Designing a minibinder against ybjK

The binder covers a mostly helical surface of the HTH-type transcriptional regulator ybjK, where nonpolar side chains lie among polar and charged ones beside a short loop.

Target sequence: MARPKKQESAQVEIKEVIVDAALETIVQEGVRGATARRIAEQANLSPGTITYHFESIDEILSAAFKRMIKQITEAFTARLQEATDDQSAREAVVDLICGDVWATPRHMLLSFELYAFASRKPEYRKVMEEWMERCQQALQLHFEPKTARALDAVIEGCTIHKTLNSEPVDRQEIMDLITLITRK

Starting binder, a helical design of 66 residues: SEEEAREVLDEMFEFALKRMKELKAKGDEKGLEKNRDRFVKYFFAVAKNISPEEAKKIFNKFLKAV

Modelled complex:
Amino acid sequence: MARPKKQESAQVEIKEVIVDAALETIVQEGVRGATARRIAEQANLSPGTITYHFESIDEILSAAFKRMIKQITEAFTARLQEATDDQSAREAVVDLICGDVWATPRHMLLSFELYAFASRKPEYRKVMEEWMERCQQALQLHFEPKTARALDAVIEGCTIHKTLNSEPVDRQEIMDLITLITRK
Amino acid sequence: SEEEAREVLDEMFEFALKRMKELKAKGDEKGLEKNRDRFVKYFFAVAKNISPEEAKKIFNKFLKAV
Repeated sequence: MARPKKQESAQVEIKEVIVDAALETIVQEGVRGATARRIAEQANLSPGTITYHFESIDEILSAAFKRMIKQITEAFTARLQEATDDQSAREAVVDLICGDVWATPRHMLLSFELYAFASRKPEYRKVMEEWMERCQQALQLHFEPKTARALDAVIEGCTIHKTLNSEPVDRQEIMDLITLITRK
Repeated sequence: SEEEAREVLDEMFEFALKRMKELKAKGDEKGLEKNRDRFVKYFFAVAKNISPEEAKKIFNKFLKAV
């Protein structure tokens, strides 16, 4: 009963290093540049160690994007969990758009890589659906399901605009928008 | 396993040290900092699977080489 976790933990930790190194490689080289050789170099490992732990580069990339989504949704959820009333919930949503809670430059770059990657590989569509579901569940801590769906779409659109637009985002304009969407 | 973790940690040390020497030869200070940070991050992630005494021994070899 007690032993499998320790042995699995060793291989789990090695796989986690490879997956994290893959994310860093994607940031630096894009998905097309994320080869076993470059991932190994990033992790200070041999390419042989990479191929010993994973059957394919696609397996590594899938794990890397799932890890990114886990990190993003945990940060997303944690910020919403801090809110205790309607107004603080609105402030939390504004922080998700305007701040660096989840939509850091790094995370947005990785998100764009994932969107392109998943659009060509239908098996990764489930990864995208899981991301949307987790974010909507976090919003439902404070908002009705229809409102949470609307907020999720607005958060996505606004963070894309913030990332790609040269003009800074006006926090008060975002707050006004969120207040309009969440009015009862 | 603990043996598997030890082999990976030894591999990480060897590759990190080799890269540190190459970067020192080029005078690439930013590269040296990045390589050290990556080694520390990944080393301690895997080192959870060996005794603290062994982990410290390997890490101290790296510190002396830096």

All structures and binding effects here are computed, not measured. Each variant makes substitutions in the current lead, the best binder so far.

Variant 1. Q: Binder Glu4 hydrogen-bonds to target Gln11, and binder Glu11 to target Ser46 and Thr49. Could you tell me whether Glu4→Met with Glu11→Leu improves affinity? A: No, predicted affinity drops sharply, and no reliable binding pose emerges. Neither nonpolar side chain can replace those hydrogen bonds, which may explain the loss.

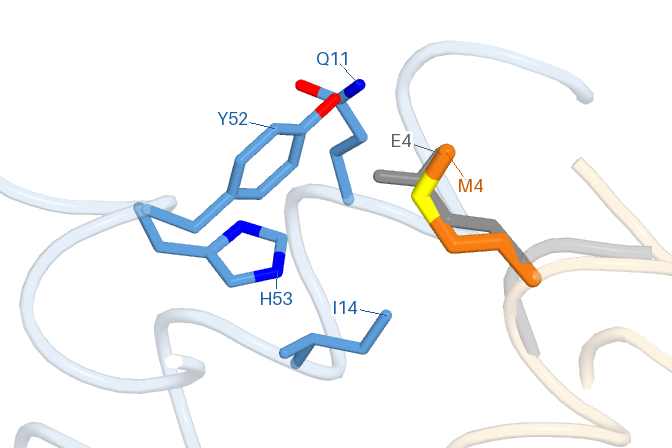
Glu4→Met overlaid on the earlier pose, with the old side chain gray, the new one orange, and target Gln11, Ile14, Tyr52 and His53 blue. In every panel, a dashed line is a polar contact in that particular model; the text counts only contacts that most of the models share.

Variant 2. Q: Binder Met12 rests against target Val17 and Leu45, while binder Ala16 grazes target Asn44. Does the Met12→Phe, Ala16→Phe variant bind worse than the current lead? A: Yes, it is predicted to be far worse. Its placement is uncertain; two rigid rings may be too bulky here.

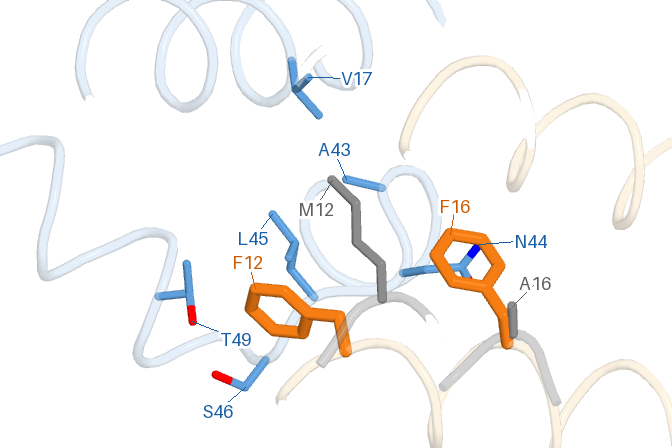
Met12→Phe and Ala16→Phe overlaid on the earlier pose, near target Val17, Asn44 and Leu45.

Variant 3. Q: Binder Glu11 bonds to target Ser46 and Thr49. Binder Tyr42 lies against target Val17, Ala21 and Ala43 and hydrogen-bonds to Asp20. How would you rate Glu11→Val with Tyr42→Leu? A: Most likely very harmful to predicted binding. No dependable pose appears, perhaps because both replacements are shorter and lack polar tips.

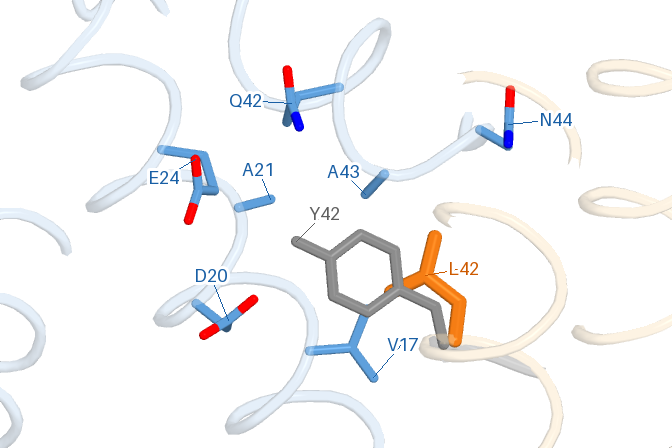
Tyr42→Leu overlaid on the earlier pose, near target Val17, Asp20 and Ala21.

Variant 4. Q: Alongside the bonds from binder Glu11 and Tyr42, Arg38 hydrogen-bonds to the backbone of target Gln42. Do Glu11→Pro, Arg38→Val and Tyr42→Phe improve affinity? A: No, computed affinity falls steeply, leaving the pose unresolved. All three remove hydrogen-bonding groups, and proline may also distort the binder's first helix.

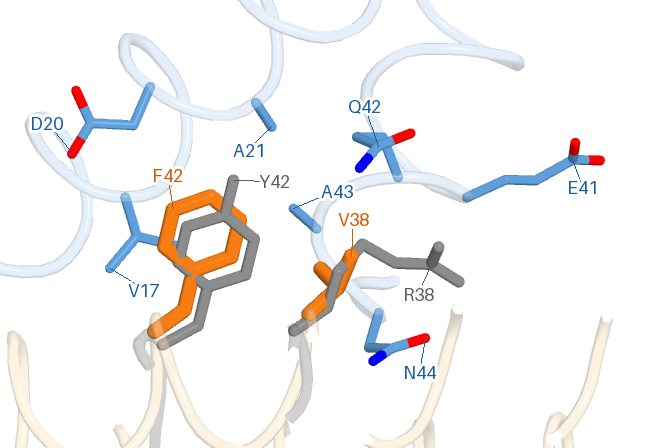
Tyr42→Phe and Arg38→Val near target Asp20, Gln42 and Ala43.

Variant 5. Q: Binder Glu11 reaches target Ser46 and Thr49, binder Lys41 forms a salt bridge with target Asp20, and binder Asn49 bonds to target Ser9 and Ala10. Is binding worse with Glu11→Asp, Lys41→Arg and Asn49→Ser? A: Yes, much worse in the prediction. Asp11 and Ser49 lose the hydrogen bonds, while Arg41 pairs with target Glu24 instead. Side-chain length seems to matter even when charge is preserved.

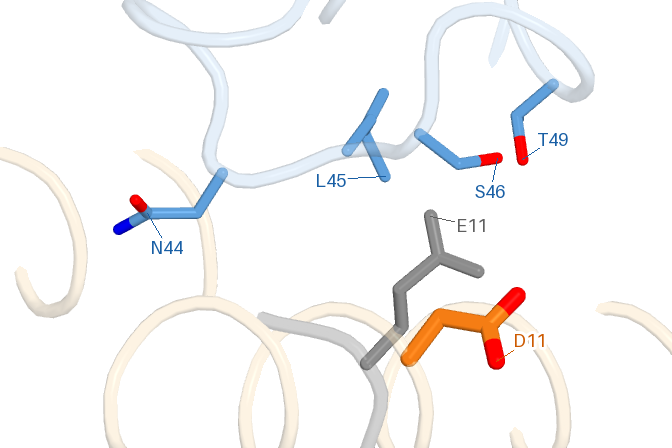
Glu11→Asp near target Asn44, Ser46 and Thr49.

Variant 6. Q: Binder Arg19 pairs with target Glu41, binder Val46 touches target Ile14, and Ile50, in a binder loop, makes no lasting contact. How do Arg19→Lys, Val46→Ile and Ile50→Val rate? A: Most likely neutral for predicted binding, so the lead stays. Lys19 loses the salt bridge, while Ile46 spreads across target Glu13, Ile14 and Val17, possibly compensating.

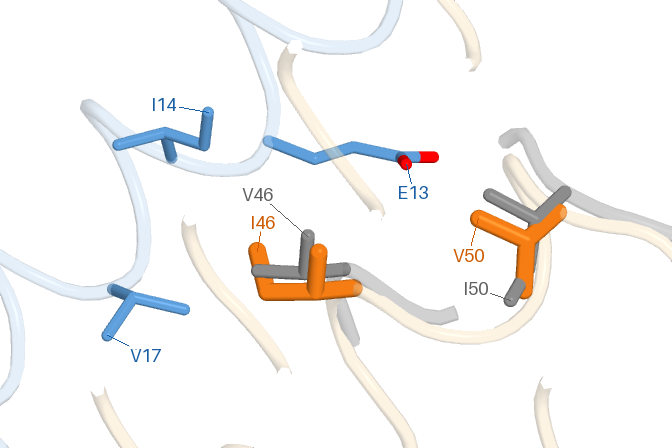
Val46→Ile and Ile50→Val with target Glu13, Ile14 and Val17.

Variant 7. Q: Binder Glu11 lies against target Leu45 and bonds to Ser46 and Thr49; binder Ala16 skims target Asn44. Could you say whether Glu11→Gln with Ala16→Gly improves affinity? A: Yes, predicted affinity improves, and this becomes the current lead. Binder Gln11 keeps those contacts, suggesting that charge is dispensable there. Binder Met12 gains a backbone hydrogen bond with target Asn44, and binder Glu4 bonds to target Tyr52. Glycine may allow a closer approach, though neither substitution is tested alone.

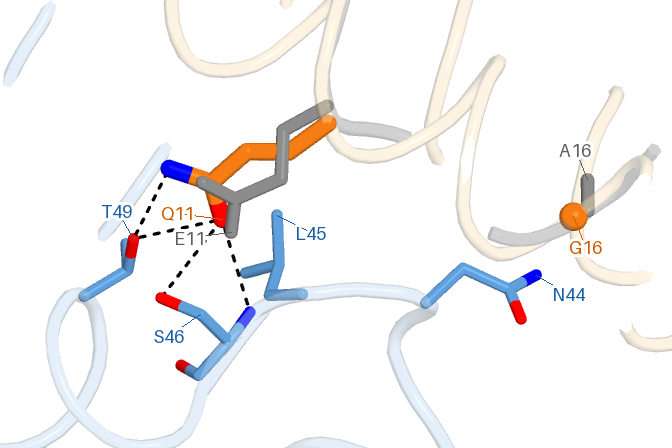
Glu11→Gln and Ala16→Gly near target Asn44, Leu45, Ser46 and Thr49.

Variant 8. Q: Binder Ser1 shares a backbone hydrogen bond with target Gln7, binder Lys41 pairs with target Asp20, and binder Ala45 brushes target Glu13 and Val17. Is the Ser1→His, Lys41→Tyr, Ala45→Asn variant worse than the current lead? A: Yes, modelled binding is far weaker. His1 loses the backbone bond, Tyr41 trades the salt bridge for a hydrogen bond, and Asn45 makes only glancing contact. Binder Glu4 and Met12 also lose their hydrogen bonds, suggesting a wider shift.

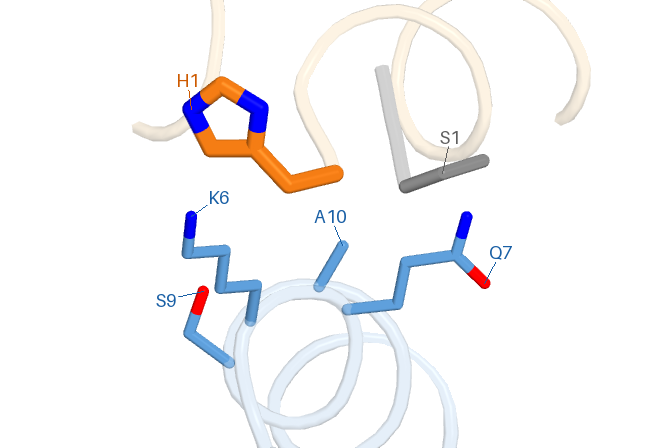
Ser1→His near target Lys6, Gln7, Ser9 and Ala10.

Variant 9. Q: On the binder's second helix, Asn35 scarcely meets target Asn44, and Ala45 grazes target Glu13 and Val17. How would you rate Asn35→Thr with Ala45→Asn? A: Most likely very harmful to computed binding. Thr35 stays peripheral, Asn45 presses on target Val17, and binder Glu4 loses its hydrogen bonds. A polar amide may suit valine poorly, but the contacts do not clearly explain so large a drop.

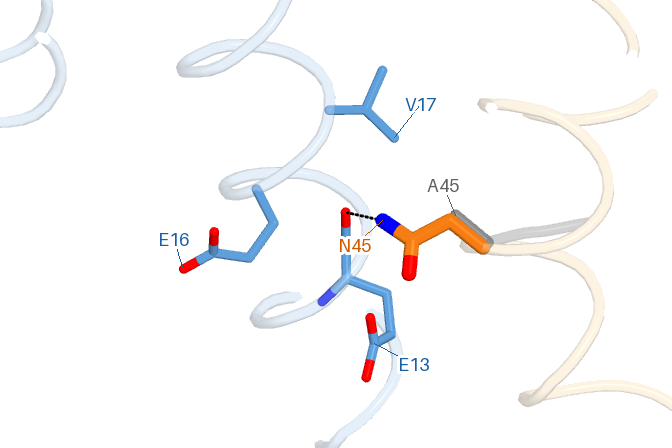
Ala45→Asn near target Glu13, Glu16 and Val17.

Variant 10. Q: Binder Ser1 holds target Gln7, binder Phe15 covers the target's Asn44–Ser46 loop, and binder Tyr42 bonds to target Asp20. Do Ser1→Val, Phe15→Tyr and Tyr42→Phe improve affinity? A: No, predicted affinity plunges, and no trustworthy pose remains. Losing the hydroxyl at binder position 42 is one plausible cause, inseparable here from the other changes.

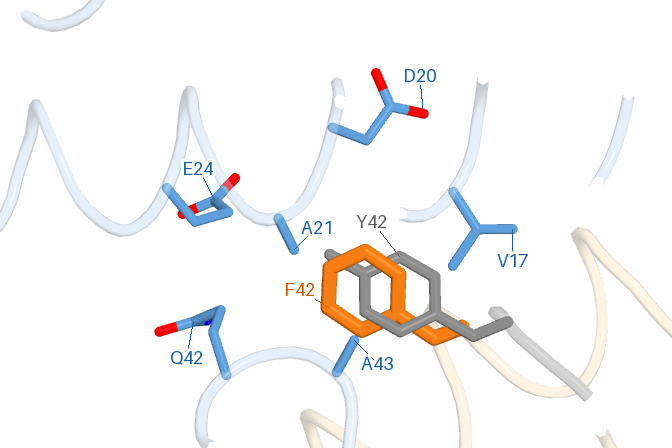
Tyr42→Phe near target Val17, Asp20 and Ala21.

Variant 11. Q: Binder Gln11 and Phe15 engage the target loop, while binder Asn35 skims target Asn44. Is binding worse with Gln11→Met, Phe15→Val and Asn35→Thr? A: Yes, it is expected to be much worse. Met11 touches target Leu45 and Ser46 without hydrogen bonds, Val15 reaches only target Asn44, and Thr35 changes little. The grip on the loop probably loosens.

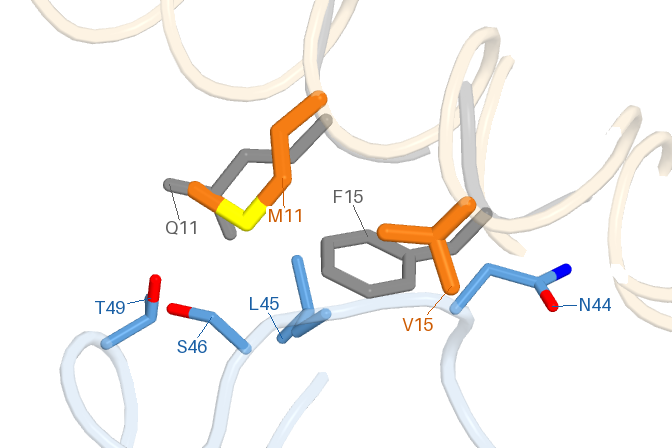
Gln11→Met and Phe15→Val near target Asn44, Leu45, Ser46 and Thr49.

Variant 12. Q: Binder Ser1 bonds to target Gln7, binder Gln11 bonds to target Ser46 and Thr49, and Leu63, on the binder's third helix, has no stable target contact. How do Ser1→Gly, Gln11→Glu and Leu63→Glu rate? A: Most likely beneficial to predicted binding, and all three carry forward. Gly1 loses its bond, Glu11 keeps its bonds and also nestles against target Ser46, and Glu63 stays off the interface. Binder Glu4 switches from target Tyr52 to His53 and meets Ile14, while binder Met12 loses its backbone bond. These mixed changes single out no cause.

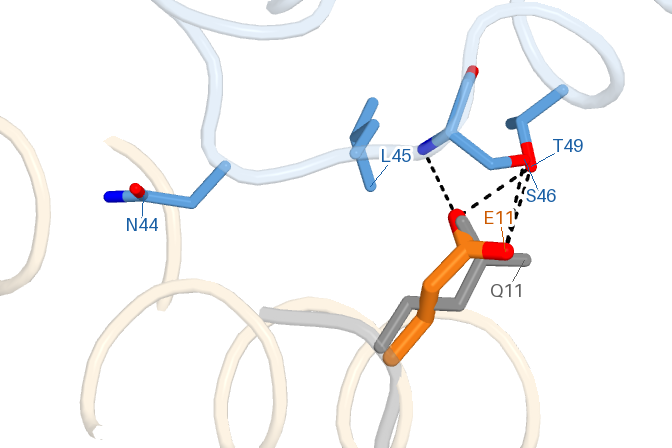
Gln11→Glu near target Leu45, Ser46 and Thr49.

Variant 13. Q: Binder Phe15 spans the target loop, and binder Arg19 now only brushes target Asn44. Could you tell me whether Phe15→Asn with Arg19→Lys improves affinity? A: No, predicted affinity is about steady, and the lead stays. Asn15 hydrogen-bonds to the backbone of target Asn44, and Lys19 forms a salt bridge with target Glu41. These may offset the lost ring.

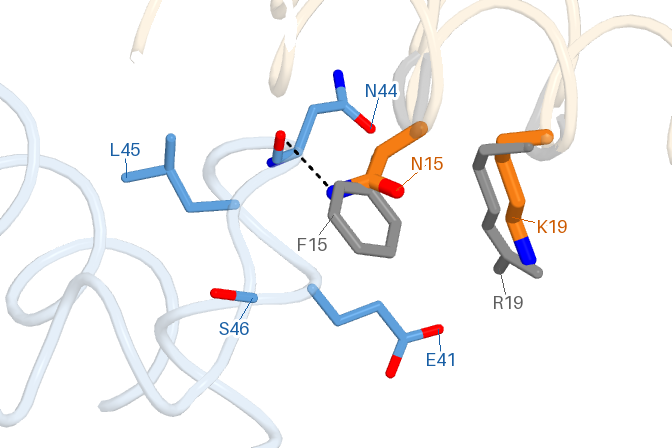
Phe15→Asn and Arg19→Lys near target Glu41 and Asn44.

Variant 14. Q: Binder Phe15 covers the loop, binder Glu29 has no regular target partner, and binder Arg38 bonds to target Gln42. Is the Phe15→Asn, Glu29→Lys, Arg38→Thr variant worse than the current lead? A: No, their modelled binding is comparable, and the lead is kept. Asn15 again bonds to target Asn44, Lys29 stays clear, and Thr38 hardly reaches target Gln42. The arginine's bond appears dispensable in this combination.

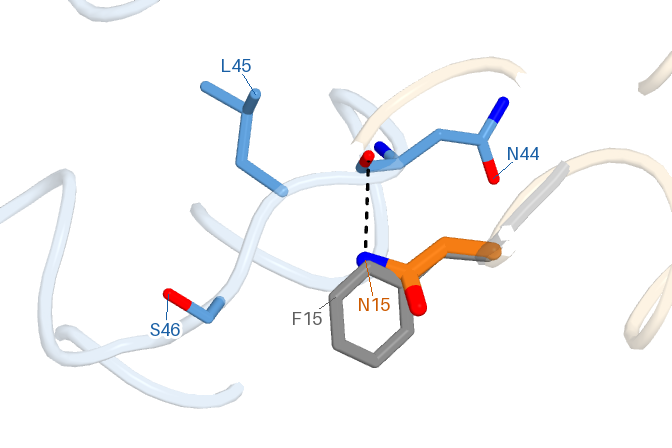
Phe15→Asn near target Asn44, Leu45 and Ser46.

Variant 15. Q: Binder Phe15 and Arg38 contact the target's loop and Gln42 respectively, while binder Phe39 grazes target Asn44. How would you rate Phe15→Asp, Arg38→His and Phe39→Asn? A: Most likely very harmful to predicted binding, with no convincing pose. Aspartate cannot donate the hydrogen bond that asparagine offers, and losing Phe39 may weaken the binder's own core.

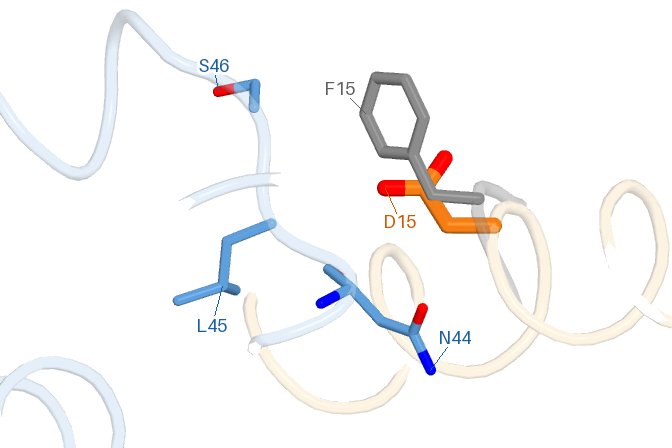
Phe15→Asp near target Asn44, Leu45 and Ser46.

The best design is variant 12, predicted to bind better than the start and modelled with a confident interface. It carries Ser1→Gly, Ala16→Gly and Leu63→Glu, with position 11 back to glutamate.

Final sequence: GEEEAREVLDEMFEFGLKRMKELKAKGDEKGLEKNRDRFVKYFFAVAKNISPEEAKKIFNKFEKAV

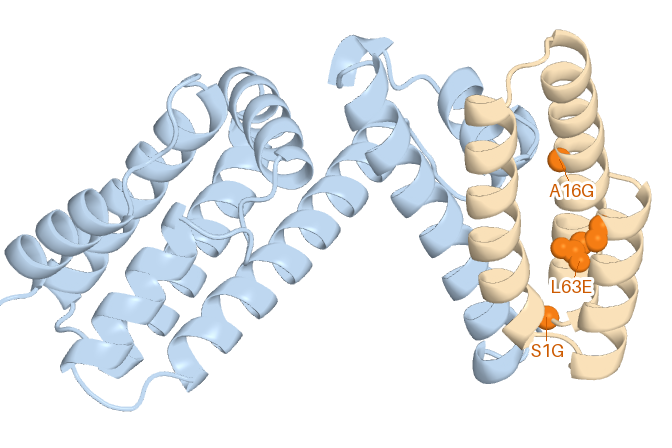
The final complex, with the target pale blue, the binder pale orange, and side chains that differ from the start as orange spheres.

What does this target want? On the binder's first helix, the predictions favor Glu or Gln at 11, long and polar enough to bond to target Ser46 and Thr49. Nonpolar Val8 and Met12 cover target Ile14, Val17 and Leu45, while binder Glu4 supplies a hydrogen bond and position 16 stays small. Position 15 accepts Phe for packing or Asn for hydrogen bonding. On the second helix, the predictions favor keeping Lys41 and Tyr42 against target Asp20, Val or Ile at 46 against target Ile14, and Asn49 beside target Ser9 and Ala10.

They disfavor shorter or nonpolar residues at binder position 11, rings at 12 and 16 together, Asn at 45, and replacing Tyr42. Because every variant combines substitutions, these preferences remain inferences.